Antibody substitutions against a Weeksellaceae VOC family protein

The target is a VOC family protein from Weeksellaceae, possibly a single domain of it: MITDIIAKLPMRQKGLTLNFYKKLGFTVFGNEFDNYLMLQRDNLQLHFFEFKNLVPDENYGQIYIRTTSIEDLFNTFIENKVAIHPNGHLAEKIWGQKEFSILDPDSNLITFGETLN

The starting antibody Fv, with heavy and light chains each numbered sequentially: VH: EVQLQESGPSLVKPSQTLSLTCSVTGDSISTGFWSWIRKFPGNKLEYMGYIDYRGGTFYHPSLKSRISITRDTSKNQYYLQLNSVTTEDTATYYCASEMEIVWGAGTTVTVSS VL: DIVLTQSPATLSVTPGDSVSLSCRASQSVRIALHWYQQKSHESPRLLIKYAKFRDSGIPSRFSGSGSGTDFTLSINSVETEDFGMYFCQQIFTDLRTFGGGTKLEIK

The two are predicted to dock like this:
Amino acid sequence: MITDIIAKLPMRQKGLTLNFYKKLGFTVFGNEFDNYLMLQRDNLQLHFFEFKNLVPDENYGQIYIRTTSIEDLFNTFIENKVAIHPNGHLAEKIWGQKEFSILDPDSNLITFGETLN
Amino acid sequence: EVQLQESGPSLVKPSQTLSLTCSVTGDSISTGFWSWIRKFPGNKLEYMGYIDYRGGTFYHPSLKSRISITRDTSKNQYYLQLNSVTTEDTATYYCASEMEIVWGAGTTVTVSS
Amino acid sequence: DIVLTQSPATLSVTPGDSVSLSCRASQSVRIALHWYQQKSHESPRLLIKYAKFRDSGIPSRFSGSGSGTDFTLSINSVETEDFGMYFCQQIFTDLRTFGGGTKLEIK
């Protein structure tokens, strides 16, 4: 039985990544490693591996995060000064999701979505 | 806190190329979206286009044949080039961060003989 | 192109008055609309983002409302520092567009 799937995204600087994801409500958990970062929120985990020579232009790291309260999440992110992707503002999509997107410091694309009813 | 500053000539002759530099501090242009906007005499604002973190560009359709937006991530600068200017290109030019929704101070460019 | 129509073009008021500025879009822009203030010889200052969220440091007398095609910027108890130009901007399409502006001036 498979029990979990966890995204591992690249980061150039651990401190920058940590500061960004704290604004999204993530916290550090587990053991500390110099070149690896483990974050959690709402029983979800995100991991980051160090990639100092990452070229952000060439980073296609992406995750999709489902939520049951996307408007509250969007409002909270705006209040916490999280920048919204200029072409990823909160909107209903033809594939039946209400979504918005953000870019992290390394240009990983994080999309949040809630199923329309 | 991101800050943007435009620099370049204040006077350009008709048919020449207008070249402006936006210098960015407090954020890296290797992420996000970076734009040029101009304000004509009479307070009309026109969005000219953007360059994104992948080097992809969008240009106003009426400017597409003569506009170029480029960047140099090592200098944290991005650039506007507008070819074949006329007196109708006289405006105050602004650079802006689309992510942070912050504008530069603006630079006034006059196109005149 | 999405056309934004601002009304009135000019609004003359006395300090202490409360006012509402209108921005109408030619098609729905959902919540993708910003409000700016621009005083003479200054760059535009963001007031309201995404129709209703005040930017950091903006006084609470400014508020925004609306979605779709009809948007309103409200200023409760206008102060002398509030006189100037007000623009709306839609960011729903790659071709961002601006309204023609409303001049708020002293009566």

Every structure and binding outcome described here comes from computational prediction, and none has been measured.

Q: What happens with heavy Y50F, in CDR-H2, where the tyrosine hydrogen-bonds to target loop residue N87?

A: The substitution is predicted to be harmful, and the starting design remains the baseline. The candidate cannot be placed reliably on the target. Phenylalanine lacks only the hydroxyl, so the bond to N87 probably matters.

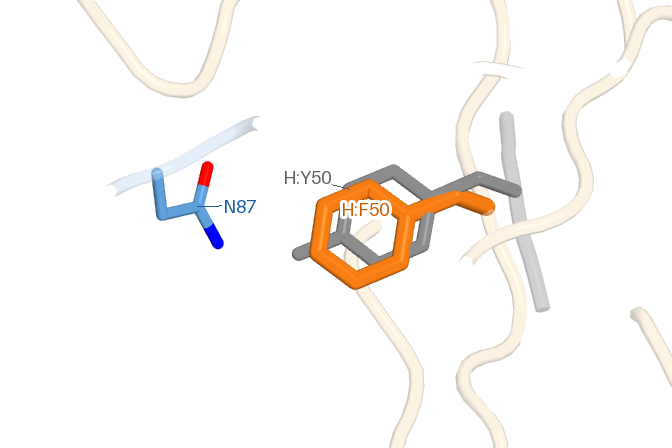
Heavy Y50F is shown with target N87, with the old side chain gray, the new one orange and target residues blue. In every panel, a dashed line is a polar contact in that particular model; the discussion ignores those that don't recur across predictions.

Q: How does heavy S30F + light Y50R fare? The CDR-H1 serine grazes target R12, P56, D57 and S107, while the CDR-L2 tyrosine lies against target F74, I78 and I84.

A: Predicted binding is much weaker, so neither is kept. No dependable binding arrangement emerges. A charged arginine seems ill suited to that hydrophobic patch, but the bulky phenylalanine could also be responsible.

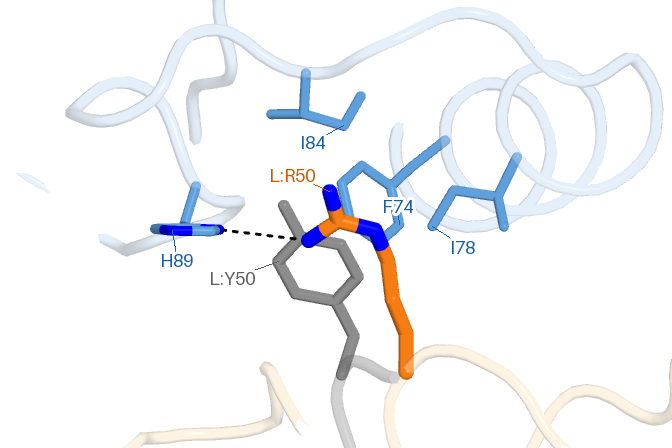
Light Y50R is shown with target F74, I78, I84 and H89.

Q: What about light I31W, in CDR-L1, where isoleucine touches target F74 and L90?

A: It is predicted to be harmless but no better, and the baseline stays. Tryptophan keeps target L90 and trades F74 for K98, while heavy R54 gains a hydrogen bond to target Y60. The position appears to have room for a large ring without profiting from it.

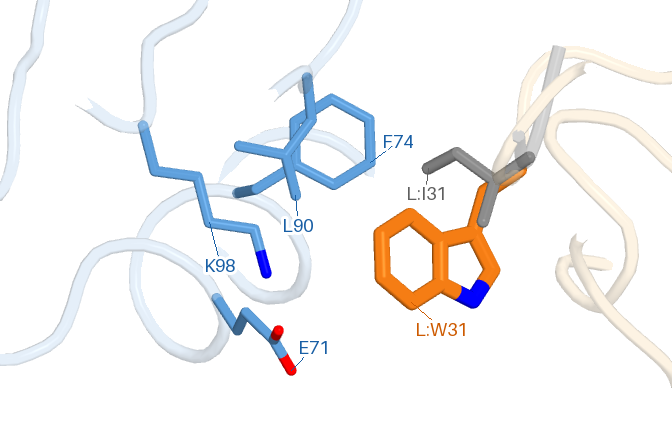
Light I31W is shown with target E71, F74, L90 and K98.

Q: Heavy E98, in CDR-H3, rests against target P86. What does heavy E98V do?

A: This candidate is inferior by the score and is dropped. Its placement is uncertain, so contacts cannot explain the result. Valine might seem a natural partner for proline, but glutamate's reach or charge may be needed here.

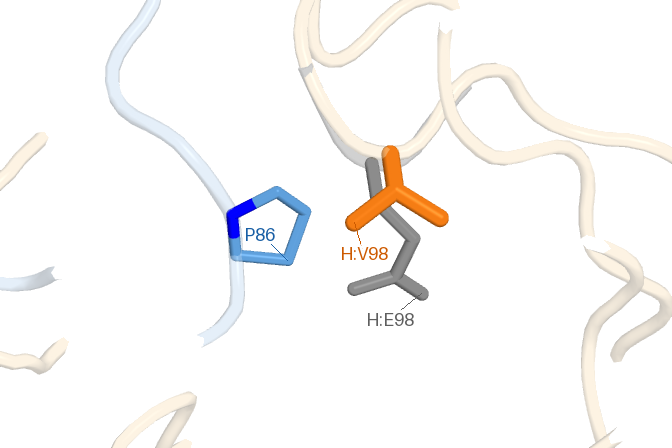
Heavy E98V is shown with target P86.

Q: What follows from light F92H, in CDR-L3, where phenylalanine sits against target H89?

A: The substitution is predicted to be helpful and enters the baseline. Histidine stays against target H89 and adds a hydrogen bond to it, while light F53 picks up target E79. A ring that can also make polar contacts plausibly suits a histidine partner better than a purely hydrophobic one.

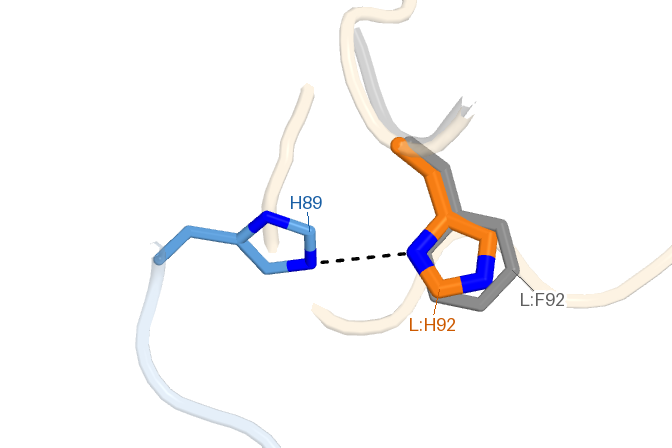
Light F92H is shown with target H89.

Q: How does heavy R54K + light D94E compare? The CDR-H2 arginine hydrogen-bonds to the backbone of target N59 and leans on Y60, and the CDR-L3 aspartate hydrogen-bonds to target N87.

A: Predicted binding is stronger, and both are carried forward. Lysine keeps the arginine's contacts and also lies against target D57, bonding to its backbone. The longer glutamate only brushes target N87, so the aspartate's bond seems dispensable. The lysine's added grip may explain the gain, but neither substitution is tested alone.

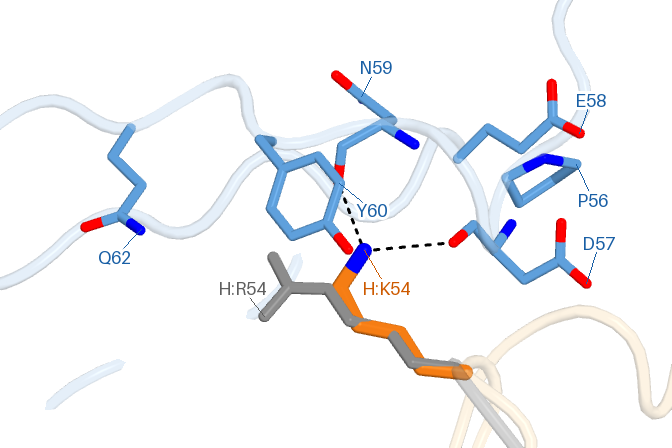
Heavy R54K is shown with target P56, D57, E58, N59, Y60 and Q62.

Q: Heavy M99, in CDR-H3, nestles among target A83, P86 and L103. What is the effect of heavy M99W?

A: It is predicted to be very harmful and is discarded. Tryptophan retains those partners and adds target I84 and H85, but heavy T31 loses touch with target P56. The rigid ring may shift the antibody where flexible methionine adapts. More contacts at one position need not make a better interface.

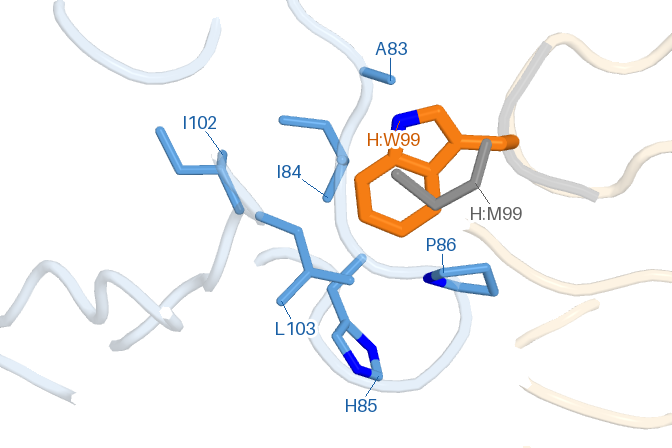
Heavy M99W is shown with target A83, I84, H85, P86, I102 and L103.

Q: What comes of heavy K54R + light H92K? The lysine bonds to the backbone of target D57 and N59 and touches D57 and Y60, while the histidine lies against and bonds to target H89.

A: The pair is inferior by the score, leaving the baseline intact. Arginine reproduces the contacts of heavy K54, and light I31 gains target L90, but light K92 holds on to nothing consistently. Losing the link to target H89 is the likelier cause, though the substitutions are not separated.

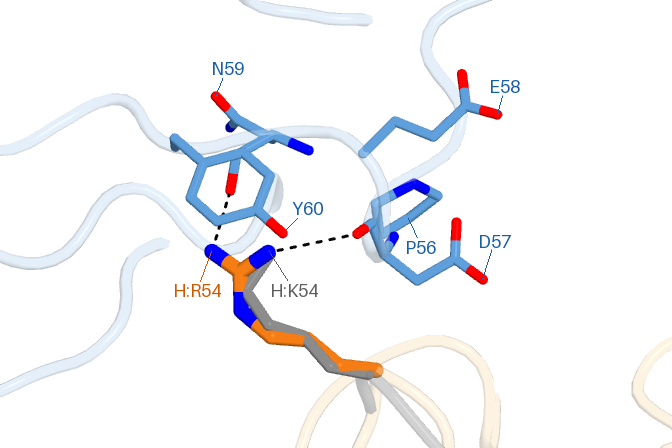
Heavy K54R is shown with target P56, D57, E58, N59 and Y60.

Q: And light R96P, in CDR-L3, where arginine hydrogen-bonds to target N87?

A: Predicted binding is far weaker, and the arginine stays. The prediction finds no trustworthy fit. Proline cannot donate a hydrogen bond and restricts the backbone, so it may both release target N87 and distort the antibody loop.

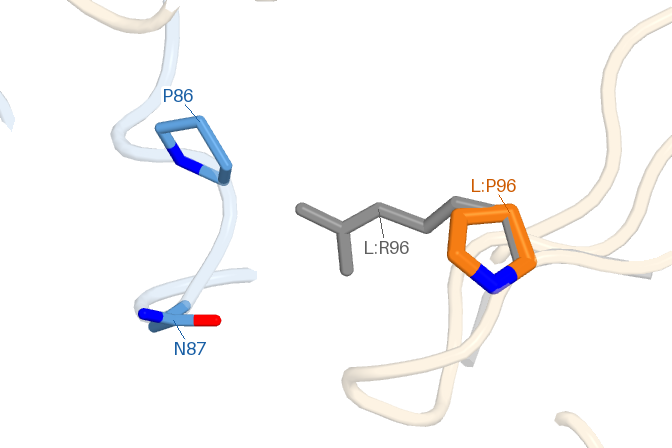
Light R96P is shown with target P86 and N87.

Q: What does heavy S30F + heavy E98F + light Y50T bring? The serine skims target R12, P56, D57 and S107, the glutamate meets target P86, and the tyrosine covers target F74, I78 and I84.

A: The combination is predicted to be strongly harmful and is not adopted. Where it binds is unresolved. Threonine is probably too small to cover the hydrophobic patch, and either phenylalanine could crowd the interface, so no single cause can be assigned.

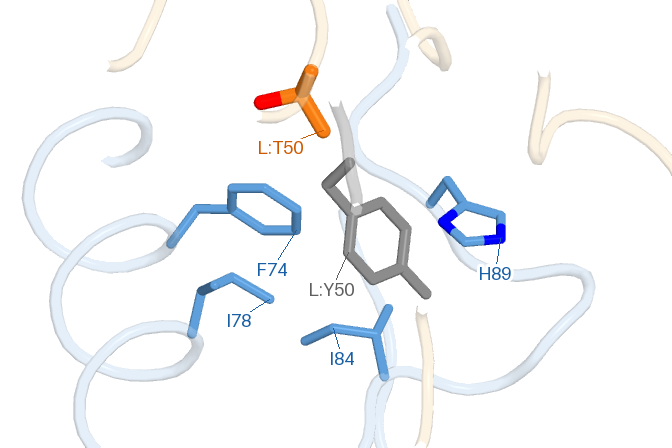
Light Y50T is shown with target F74, I78, I84 and H89.

Q: How about heavy E98Y + heavy E100F + light F53Y? In CDR-H3, heavy E98 touches target P86 and heavy E100 just reaches target A83. In CDR-L2, the phenylalanine lies along target helix residues N75, I78 and E79.

A: This candidate is far inferior by the score, and the baseline holds. No reliable complex is predicted. Replacing neighboring acids with rings could reshape CDR-H3, which would fit the earlier setbacks involving heavy E98. The effect of light F53Y itself remains unknown.

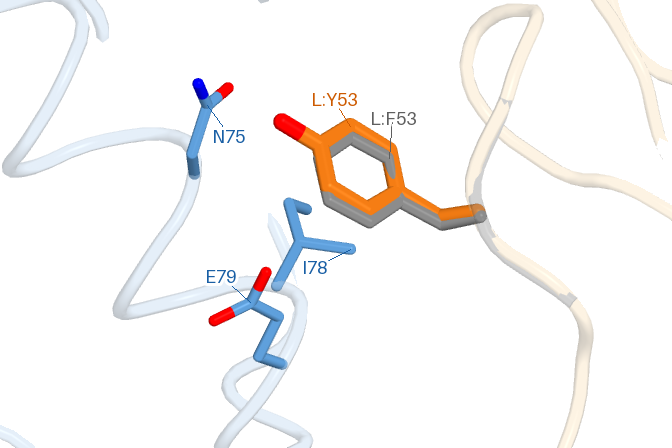
Light F53Y is shown with target N75, I78 and E79, with the candidate laid onto the earlier design's pose.

Q: What results from heavy I29V + light I31V + light I91V? Heavy I29, in CDR-H1, has no lasting target partner, light I31 touches target F74, and light I91, in CDR-L3, grazes target P86 and H89.

A: Together they are predicted to be helpful, and all three join the baseline. Heavy V29 stays out of contact and light V31 keeps target F74. Light V91 now sits against target H89 and hydrogen-bonds to it through the backbone. Slightly smaller side chains may let the surfaces settle closer, though the credit belongs to the group.

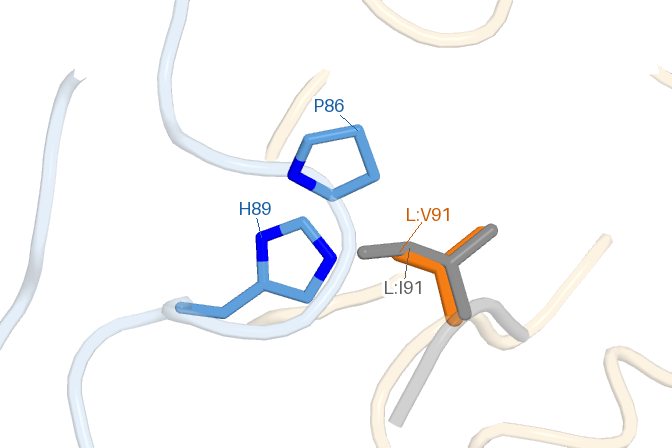
Light I91V is shown with target P86 and H89.

Q: Light Y50 now touches target F74, I78, I84 and H89, and hydrogen-bonds to H89. What does light Y50V do?

A: Predicted binding is much weaker, so the tyrosine is retained. The antibody adopts a different pose, with the valine against target F29. Hydrophobicity alone seems insufficient: like arginine and threonine before it, valine lacks the broad ring that probably anchors the light chain here.

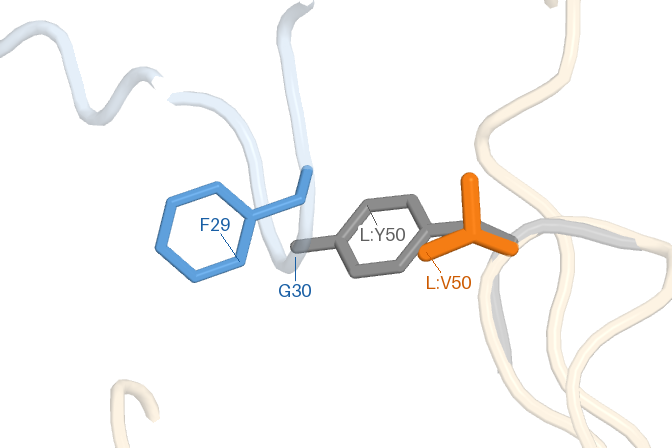
Light Y50V is shown with target F29 and G30, with the old binder laid onto the new pose.

Q: How does heavy Y50W + heavy Y53A + heavy K54G perform? In CDR-H2, heavy Y50 bonds to target N87, heavy Y53 rests on target strand residues L103 and S107, and heavy K54 bonds to the backbone of target D57 and N59 and touches Y60.

A: It is far inferior by the score and is set aside. Its position on the target cannot be established. Tryptophan lacks the hydroxyl, alanine removes a ring and glycine removes a whole side chain, so several supports probably go at once.

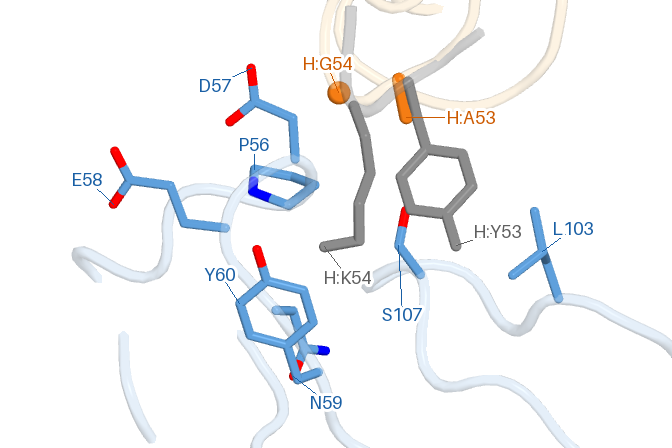
Heavy K54G and heavy Y53A are shown with target P56, D57, E58, N59, Y60, L103 and S107.

Q: In the current baseline, light H92 only brushes target H89 and A91. What happens with light H92R?

A: The substitution is predicted to be very harmful and is left out. No convincing docked arrangement appears, and the histidine's faint contacts do not explain so large a loss. Together with the lysine candidate, it suggests that a long, positively charged side chain fits poorly here.

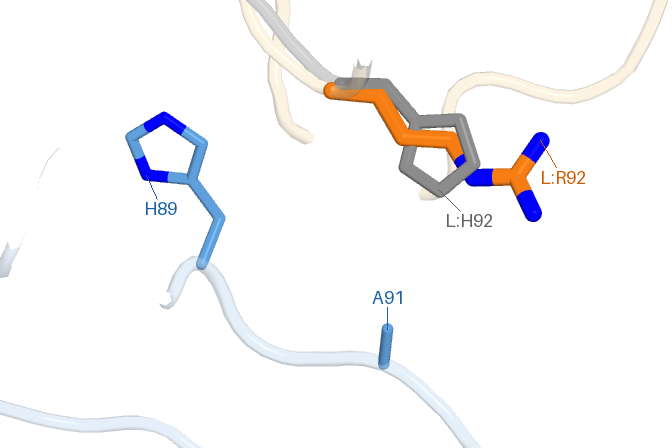
Light H92R is shown with target H89 and A91, with the candidate laid onto the earlier design's pose.

Q: Which design is best overall?

A: It carries heavy I29V + heavy R54K + light I31V + light I91V + light F92H + light D94E. It is far superior to the start by the score, and its interface is predicted with confidence.

Its sequence is: VH: EVQLQESGPSLVKPSQTLSLTCSVTGDSVSTGFWSWIRKFPGNKLEYMGYIDYKGGTFYHPSLKSRISITRDTSKNQYYLQLNSVTTEDTATYYCASEMEIVWGAGTTVTVSS VL: DIVLTQSPATLSVTPGDSVSLSCRASQSVRVALHWYQQKSHESPRLLIKYAKFRDSGIPSRFSGSGSGTDFTLSINSVETEDFGMYFCQQVHTELRTFGGGTKLEIK

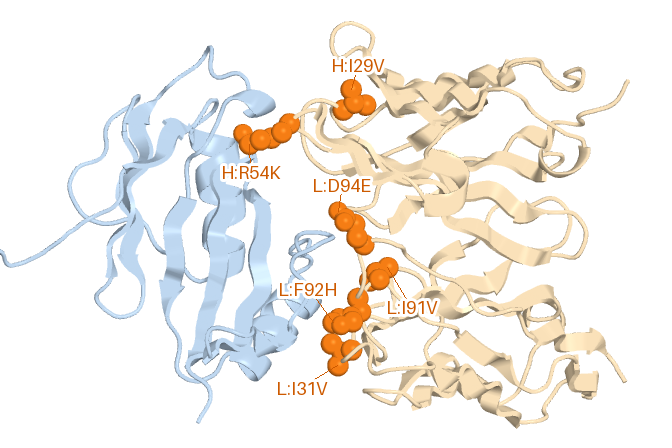
The whole final complex is shown with the target pale blue, the binder pale orange and the side chains that differ from the start as orange spheres.

Q: What does this target want from a binder?

A: The predictions favor a close, partly polar fit around the target loop from H85 to H89. Target N87 takes hydrogen bonds from the hydroxyl of heavy Y50 and from light R96. Target P86 is met by heavy F33, heavy E98 and flexible heavy M99. Target H89 is flanked by small residues, light A32 and light V91, with histidine favored nearby at light 92.

Around that loop, the predictions favor aromatic cover: light Y50 over target F74, I78 and I84, with a bond to H89, light F53 along the target helix, and heavy Y53 on target L103 and S107. Polar partners complete the interface, with heavy K54 at the backbone of target D57 and N59, framework residue heavy R71 in a salt bridge with target D57, and light S56 bonded to target K81. Light 31 accepts hydrophobic side chains of varied size.

The predictions argue against replacing the tyrosine at position 50 of either chain, hydrophobic substitutes for heavy E98, tryptophan at heavy 99, long positive side chains at light 92 and proline at light 96. The computed gains all come from substitutions that stay close to the original side chain's size.